Biochemist: The target is a peptidase inhibitor I78 family protein from Sphingomonadaceae, possibly just one domain of it. The site spans two helical stretches, the neighbouring loops and a little of one strand.

The target sequence is: MRLTLPLIALAVAGCVPAEPVESTPPERGTGLTCNDEGLSAYIGREATAELGAEMMKAAGAGALRWVPKGAMVTMDYRTDRLNVHLDEKNRITRLNCG

The starting binder is an antibody Fv: VH: QVQLQQSGAELVRPGTSVKISCKASGYNFRRYWNGWVKQRPGHGLEWIGDILPVVDKINYNEKFKGKATLTADTSSSTAYMQLSSLTSEDSAVYFCATLDRGLGYWGQGTTLTVSS VL: DIQMTQSSSSFSVSLGDRTTITCKASEDIIDLLAWFQQKPGNAPRLLISGASTLQTGVPSRFSGSGSGKDYTLSITSLQTEDVATYYCQQYLVELLTFGGGTKLEIK

How should I read the results?

Structural biologist: Every structure and change in binding is a computer prediction, not a measurement. H: and L: mark the antibody's heavy and light chains, and residues without a prefix belong to the target. Numbering runs sequentially along each chain. Each design is built on, and compared with, the best so far, the incumbent.

Biochemist: Take H:Val54Gln first. The valine, in CDR-H2, rests against Ala58. What happens?

Structural biologist: This design is expected to be a weaker binder. It has no reliable docked arrangement, so its contacts are unknown. A longer, polar side chain may be a poor partner for alanine's methyl group.

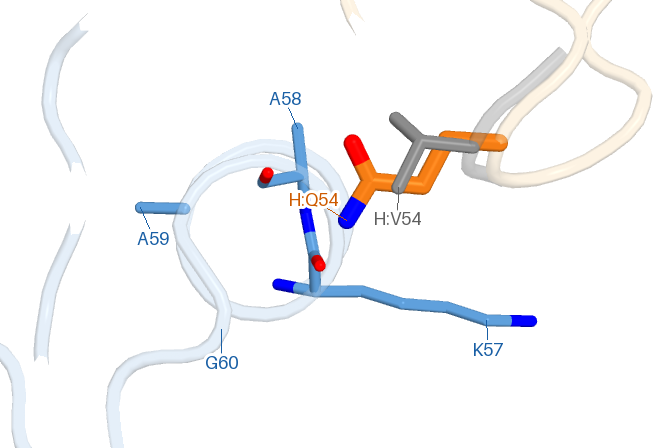
H:Val54Gln overlaid on the earlier pose near Lys57, Ala58 and Ala59, with the old side chain gray, the new one orange and target residues blue. These views use one predicted model apiece and draw its polar contacts as dashes; a bond that most other predictions lack is treated as absent in the text.

Biochemist: What about H:Asn28Gln with L:Leu92Phe? The asparagine in CDR-H1 grazes Glu37, and the leucine in CDR-L3 lies against Gly44.

Structural biologist: Together they are expected to make a weaker binder. The placement on the target becomes uncertain. Both mutations add bulk, but I can't say which is responsible.

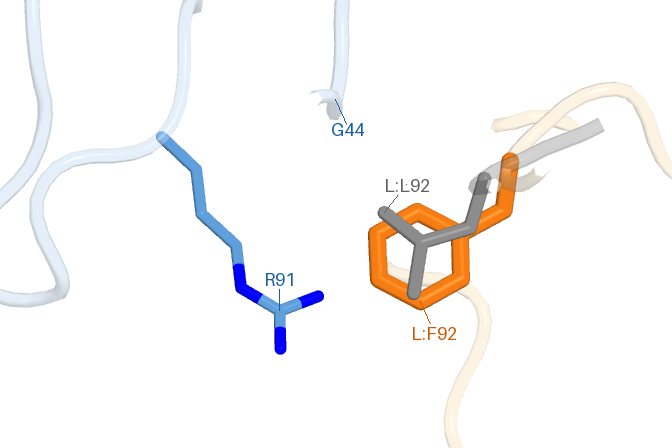
L:Leu92Phe beside Gly44 and Arg91.

Biochemist: H:Val55, in CDR-H2, contacts Lys57 and Ala58. How does H:Val55Trp fare?

Structural biologist: We expect a weaker binder. No dependable pose emerges, perhaps because the broad indole ring cannot fit where valine meets the helix.

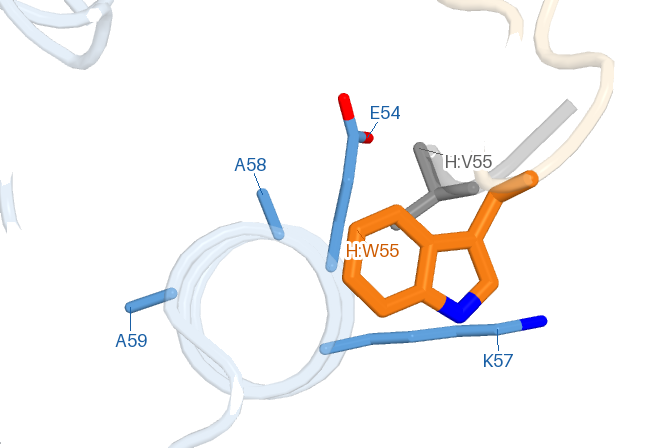
H:Val55Trp overlaid on the earlier pose near Glu54, Lys57, Ala58 and Ala59.

Biochemist: In the same loop, H:Leu52 only brushes Tyr42 and Ala58. What does H:Leu52Ala do?

Structural biologist: It is also expected to be a weaker binder, so the starting design remains the incumbent. The binding geometry is unresolved, but shortening a side chain that already struggles to reach plausibly leaves a gap.

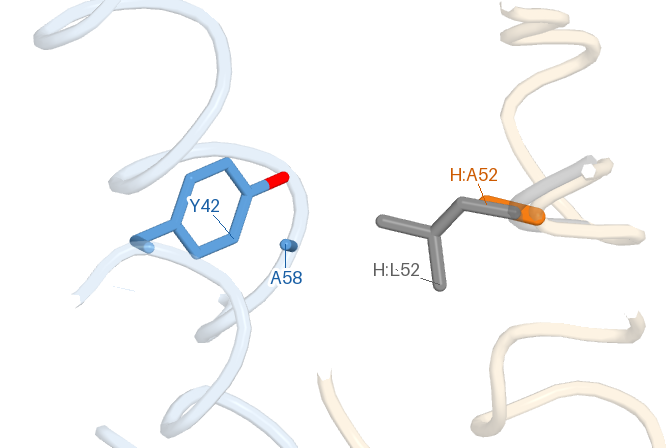
H:Leu52Ala overlaid on the earlier pose near Tyr42 and Ala58.

Biochemist: And H:Leu52Phe, replacing that same lightly touching leucine?

Structural biologist: That is expected to be a stronger binder, and it becomes the incumbent. Phenylalanine settles against both Tyr42 and Ala58. Its large, nonpolar ring probably fills space that leucine leaves open, gaining close contact with the tyrosine and the alanine methyl.

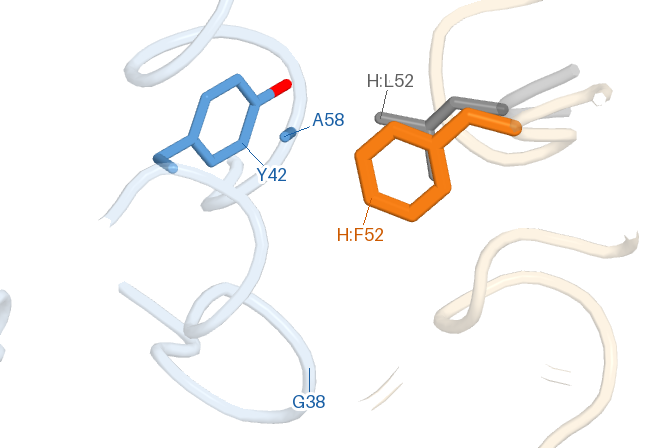
H:Leu52Phe with Gly38, Tyr42 and Ala58.

Biochemist: Next, H:Val55Ile comes with L:Val93Gly. The heavy-chain valine touches Lys57 and Ala58, while the one in CDR-L3 has no lasting contact with the target.

Structural biologist: The pair is expected to give a much stronger binder, and both mutations carry forward. Isoleucine keeps Lys57 and Ala58 and also reaches Glu54, so its extra carbon may cover more of the helix. The glycine makes no steady contact either, though it could alter how its loop bends. This design alone cannot divide the credit.

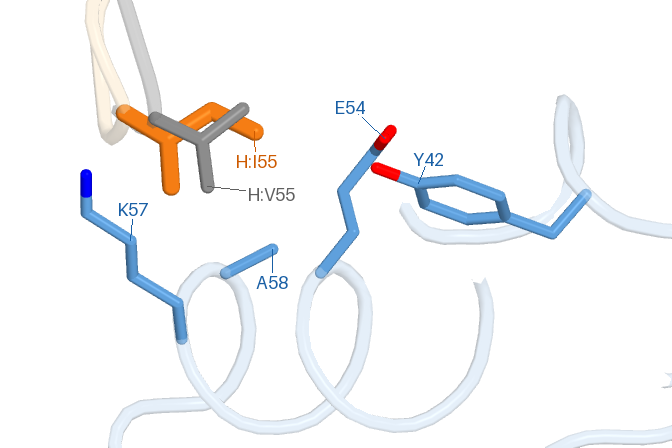
H:Val55Ile with Tyr42, Glu54, Lys57 and Ala58.

Biochemist: In CDR-H3, H:Arg101 leans on Ser40. Does H:Arg101Lys change anything?

Structural biologist: It is expected to be about as strong a binder as the incumbent, which keeps its arginine. Lysine leans on Ser40 too, suggesting that either long, positively charged side chain can serve.

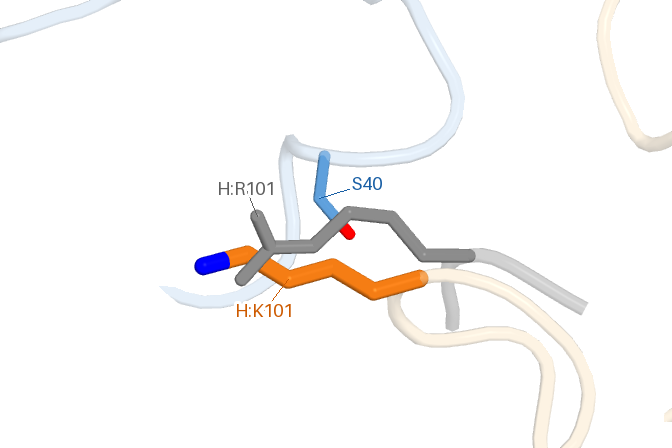
H:Arg101Lys beside Ser40.

Biochemist: What of L:Leu32Val, in CDR-L1, where leucine meets Ile43?

Structural biologist: A weaker binder is expected. Valine holds no consistent contact with the target. It is still hydrophobic, but one carbon shorter, and apparently cannot reach Ile43.

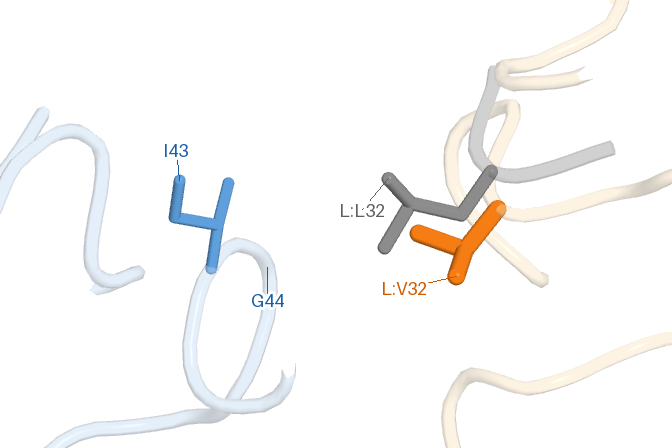
L:Leu32Val near Ile43 and Gly44.

Biochemist: Then there's H:Trp33His in CDR-H1. The tryptophan sits against Ala41.

Structural biologist: This one is expected to be a stronger binder and takes over as incumbent. Histidine only skims Ala41, so the contacts don't explain the gain. A smaller ring might let its neighbours settle more comfortably, but that is speculation.

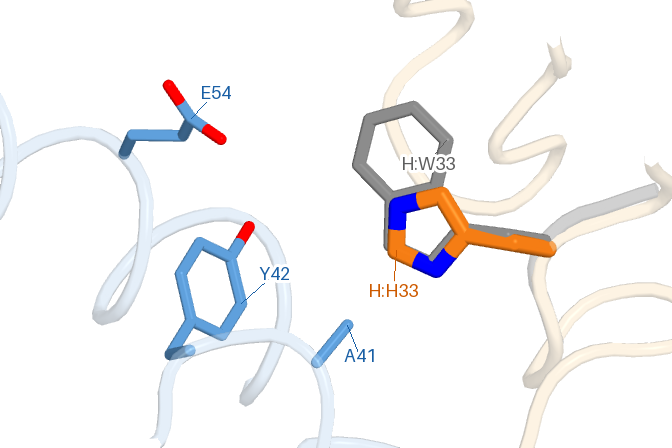
H:Trp33His with Ala41, Tyr42 and Glu54.

Biochemist: Consider H:Ile55Pro with H:Asp100Tyr. The isoleucine covers Glu54, Lys57 and Ala58, and the aspartate in CDR-H3 hydrogen-bonds to Ser40.

Structural biologist: The result is expected to be a much weaker binder, with no trustworthy pose. Proline restricts the backbone and could reshape CDR-H2, while tyrosine puts a bulky ring in place of a small hydrogen-bond acceptor. Either or both could be at fault.

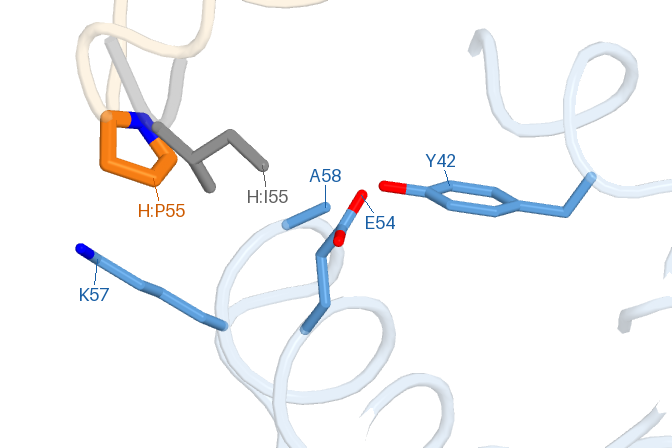
H:Ile55Pro overlaid on the earlier pose near Tyr42, Glu54, Lys57 and Ala58.

Biochemist: Back to H:Val54, which rests on Ala58. How about H:Val54Ala?

Structural biologist: Alanine is expected to make it a weaker binder. The contact with Ala58 fades to a light touch. Taken with the glutamine result, this suggests a need for a compact, nonpolar side chain with enough bulk to reach the helix.

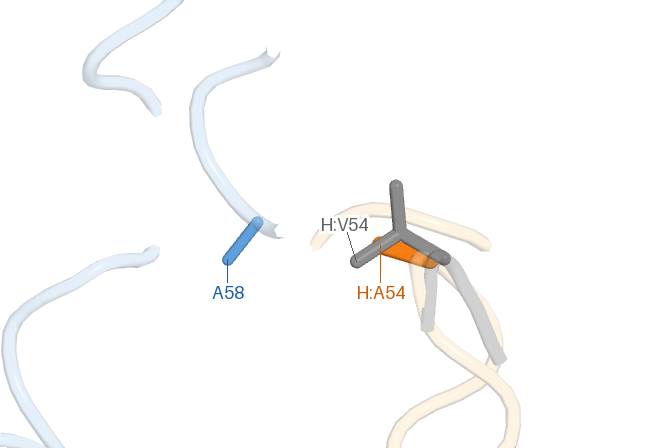
H:Val54Ala beside Ala58.

Biochemist: Now H:Lys57Asn with L:Leu92Tyr. The CDR-H2 lysine lies along Glu54 and forms a salt bridge with it, but is also near the like-charged Arg45. The leucine contacts Gly44.

Structural biologist: We expect a much weaker binder, and its position on the target is unclear. Neutral asparagine would remove any repulsion from Arg45 but also forfeit the salt bridge, and tyrosine may crowd the Gly44 loop. Their effects can't be separated.

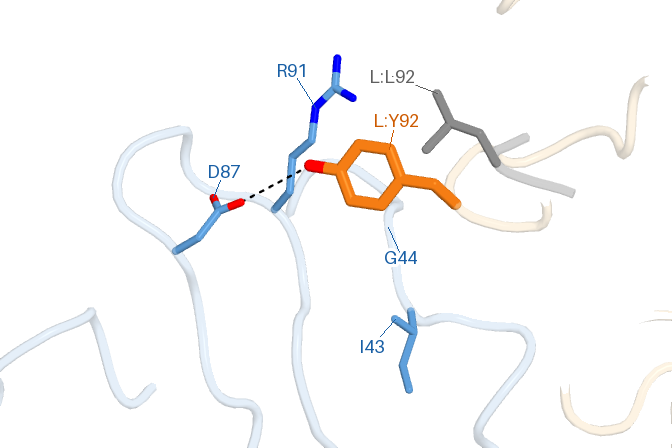
L:Leu92Tyr with Ile43, Gly44, Asp87 and Arg91.

Biochemist: H:Phe52 is seated against Tyr42 and Ala58. What happens with H:Phe52Trp?

Structural biologist: It is expected to be a comparable binder, so phenylalanine stays. Tryptophan keeps both partners and adds Leu39. There seems to be room for a larger aromatic, although the extra contact brings no clear benefit.

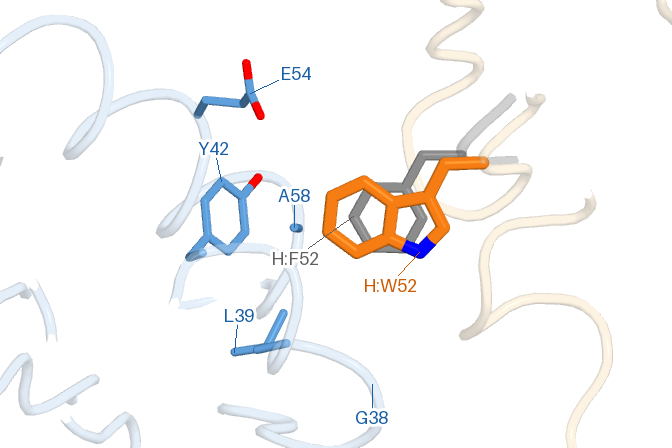
H:Phe52Trp with Gly38, Leu39, Tyr42, Glu54 and Ala58.

Biochemist: And H:Arg31Asn? This CDR-H1 arginine hydrogen-bonds to the backbone at Asn35, Glu37 and Ala58, and presses against the first two.

Structural biologist: That design is expected to be a weaker binder. Asparagine still touches Glu37, but the backbone hydrogen bonds disappear. Arginine's length and multiple donors probably let it link the loop and the helix in a way a short amide cannot.

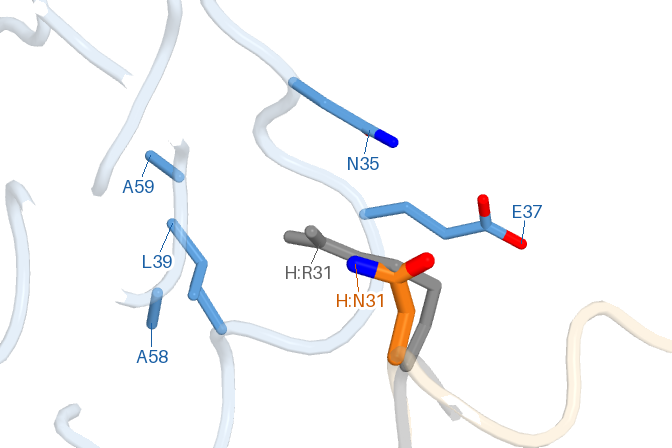
H:Arg31Asn with Asn35, Glu37, Leu39, Ala58 and Ala59.

Biochemist: What does L:Leu92Thr do to the leucine's contact with Gly44?

Structural biologist: The expectation is a weaker binder. Threonine loses Gly44 and merely grazes Arg45. Glycine has no side chain to meet a partner halfway, so leucine's reach likely matters. Size alone may not suffice, since both designs with an aromatic here also fall behind, though each carries a second mutation.

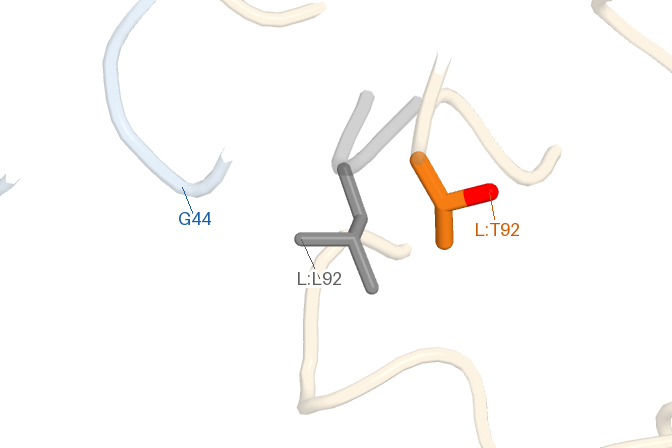
L:Leu92Thr near Gly44.

Biochemist: Take H:Phe52His with H:Ile55Leu. Phenylalanine contacts Tyr42 and Ala58, and isoleucine contacts Glu54, Lys57 and Ala58.

Structural biologist: This combination is expected to be a much weaker binder. Leucine retains isoleucine's partners, but histidine loses Tyr42 and hardly reaches Ala58. Elsewhere, H:Asn28 loses a hydrogen bond to Glu37, H:Arg31 loses its bond to that residue's backbone, and H:Val54 comes off Ala58. The smaller, more polar ring may seat poorly and shift its neighbours, but leucine's different branching could contribute too.

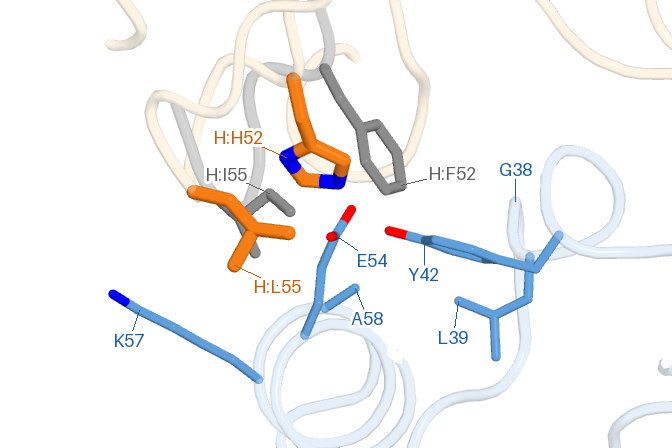
H:Phe52His and H:Ile55Leu with Gly38, Leu39, Tyr42, Glu54, Lys57 and Ala58.

Biochemist: What about H:Ile55Val alone, restoring the starting residue where isoleucine meets Glu54, Lys57 and Ala58?

Structural biologist: It is expected to be a weaker binder. Valine touches the same residues here, so any difference in fit is subtle, perhaps less nonpolar surface buried. This does support a contribution from isoleucine to the earlier paired gain, while leaving the role of L:Gly93 open.

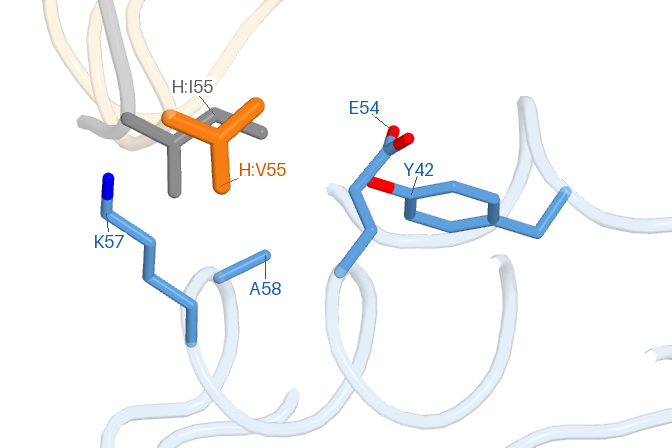
H:Ile55Val with Tyr42, Glu54, Lys57 and Ala58.

Biochemist: And H:Phe52Met, replacing the ring that lies against Tyr42 and Ala58?

Structural biologist: With methionine, a weaker binder is expected, and the incumbent stands. Ala58 stays in contact but Tyr42 is lost. A flexible, nonpolar chain apparently cannot substitute for a broad, flat ring.

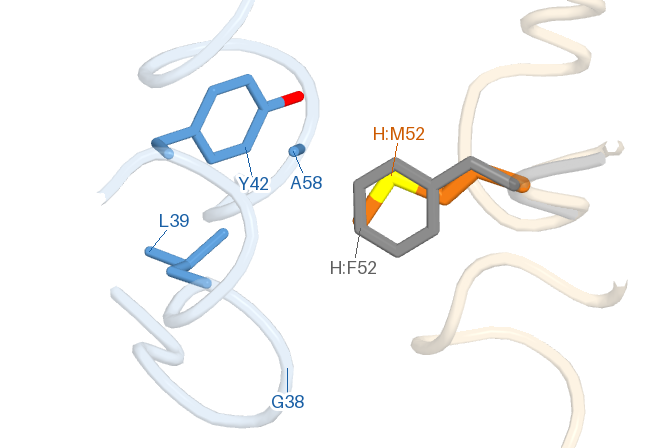
H:Phe52Met with Gly38, Leu39, Tyr42 and Ala58.

Biochemist: Which design is best overall?

Structural biologist: The one carrying H:Trp33His, H:Leu52Phe, H:Val55Ile and L:Val93Gly. It is expected to be a much stronger binder than the starting antibody, and its interface is modelled with confidence.

Its sequence is: VH: QVQLQQSGAELVRPGTSVKISCKASGYNFRRYHNGWVKQRPGHGLEWIGDIFPVIDKINYNEKFKGKATLTADTSSSTAYMQLSSLTSEDSAVYFCATLDRGLGYWGQGTTLTVSS VL: DIQMTQSSSSFSVSLGDRTTITCKASEDIIDLLAWFQQKPGNAPRLLISGASTLQTGVPSRFSGSGSGKDYTLSITSLQTEDVATYYCQQYLGELLTFGGGTKLEIK

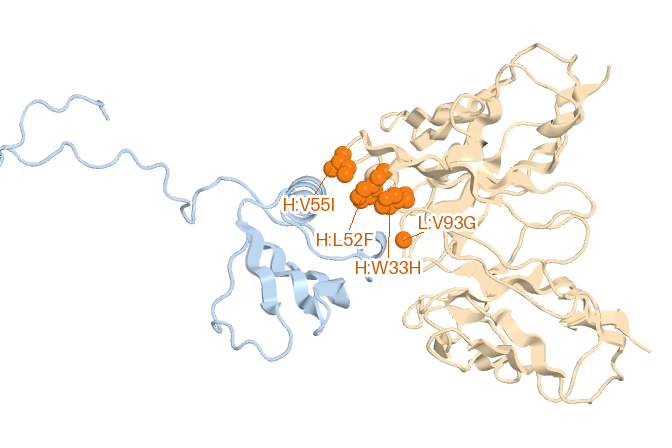
The whole final complex, with the target pale blue, the binder pale orange and side chains that differ from the start shown as orange spheres.

Biochemist: So what does this target want from a binder?

Structural biologist: The predictions favor well-fitted nonpolar side chains around Tyr42 and Ala58: a large aromatic, phenylalanine or tryptophan, at H:52, valine at H:54 and isoleucine at H:55. On the light chain, they favor leucine's reach at L:32 and L:92, against Ile43 and Gly44. Histidine is preferred to tryptophan at H:33, for unclear reasons.

Among polar contacts, they favor arginine at H:31 for its bonds to the target backbone, and accept arginine or lysine at H:101. The best design also has hydrogen bonds from H:Asn28 and H:Tyr32 to Glu37 and from H:Asp100 to Ser40, salt bridges from H:Lys57 to Glu54 and from L:Glu94 to Arg45, and L:Ile30 against Gly44 and Arg91. None of those binder residues is varied alone, so their importance is less certain.

The things to avoid are shortening the side chains at H:31, H:52, H:54, H:55, L:32 or L:92, trading the H:52 ring for a flexible chain, and putting glutamine at H:54 or tryptophan at H:55.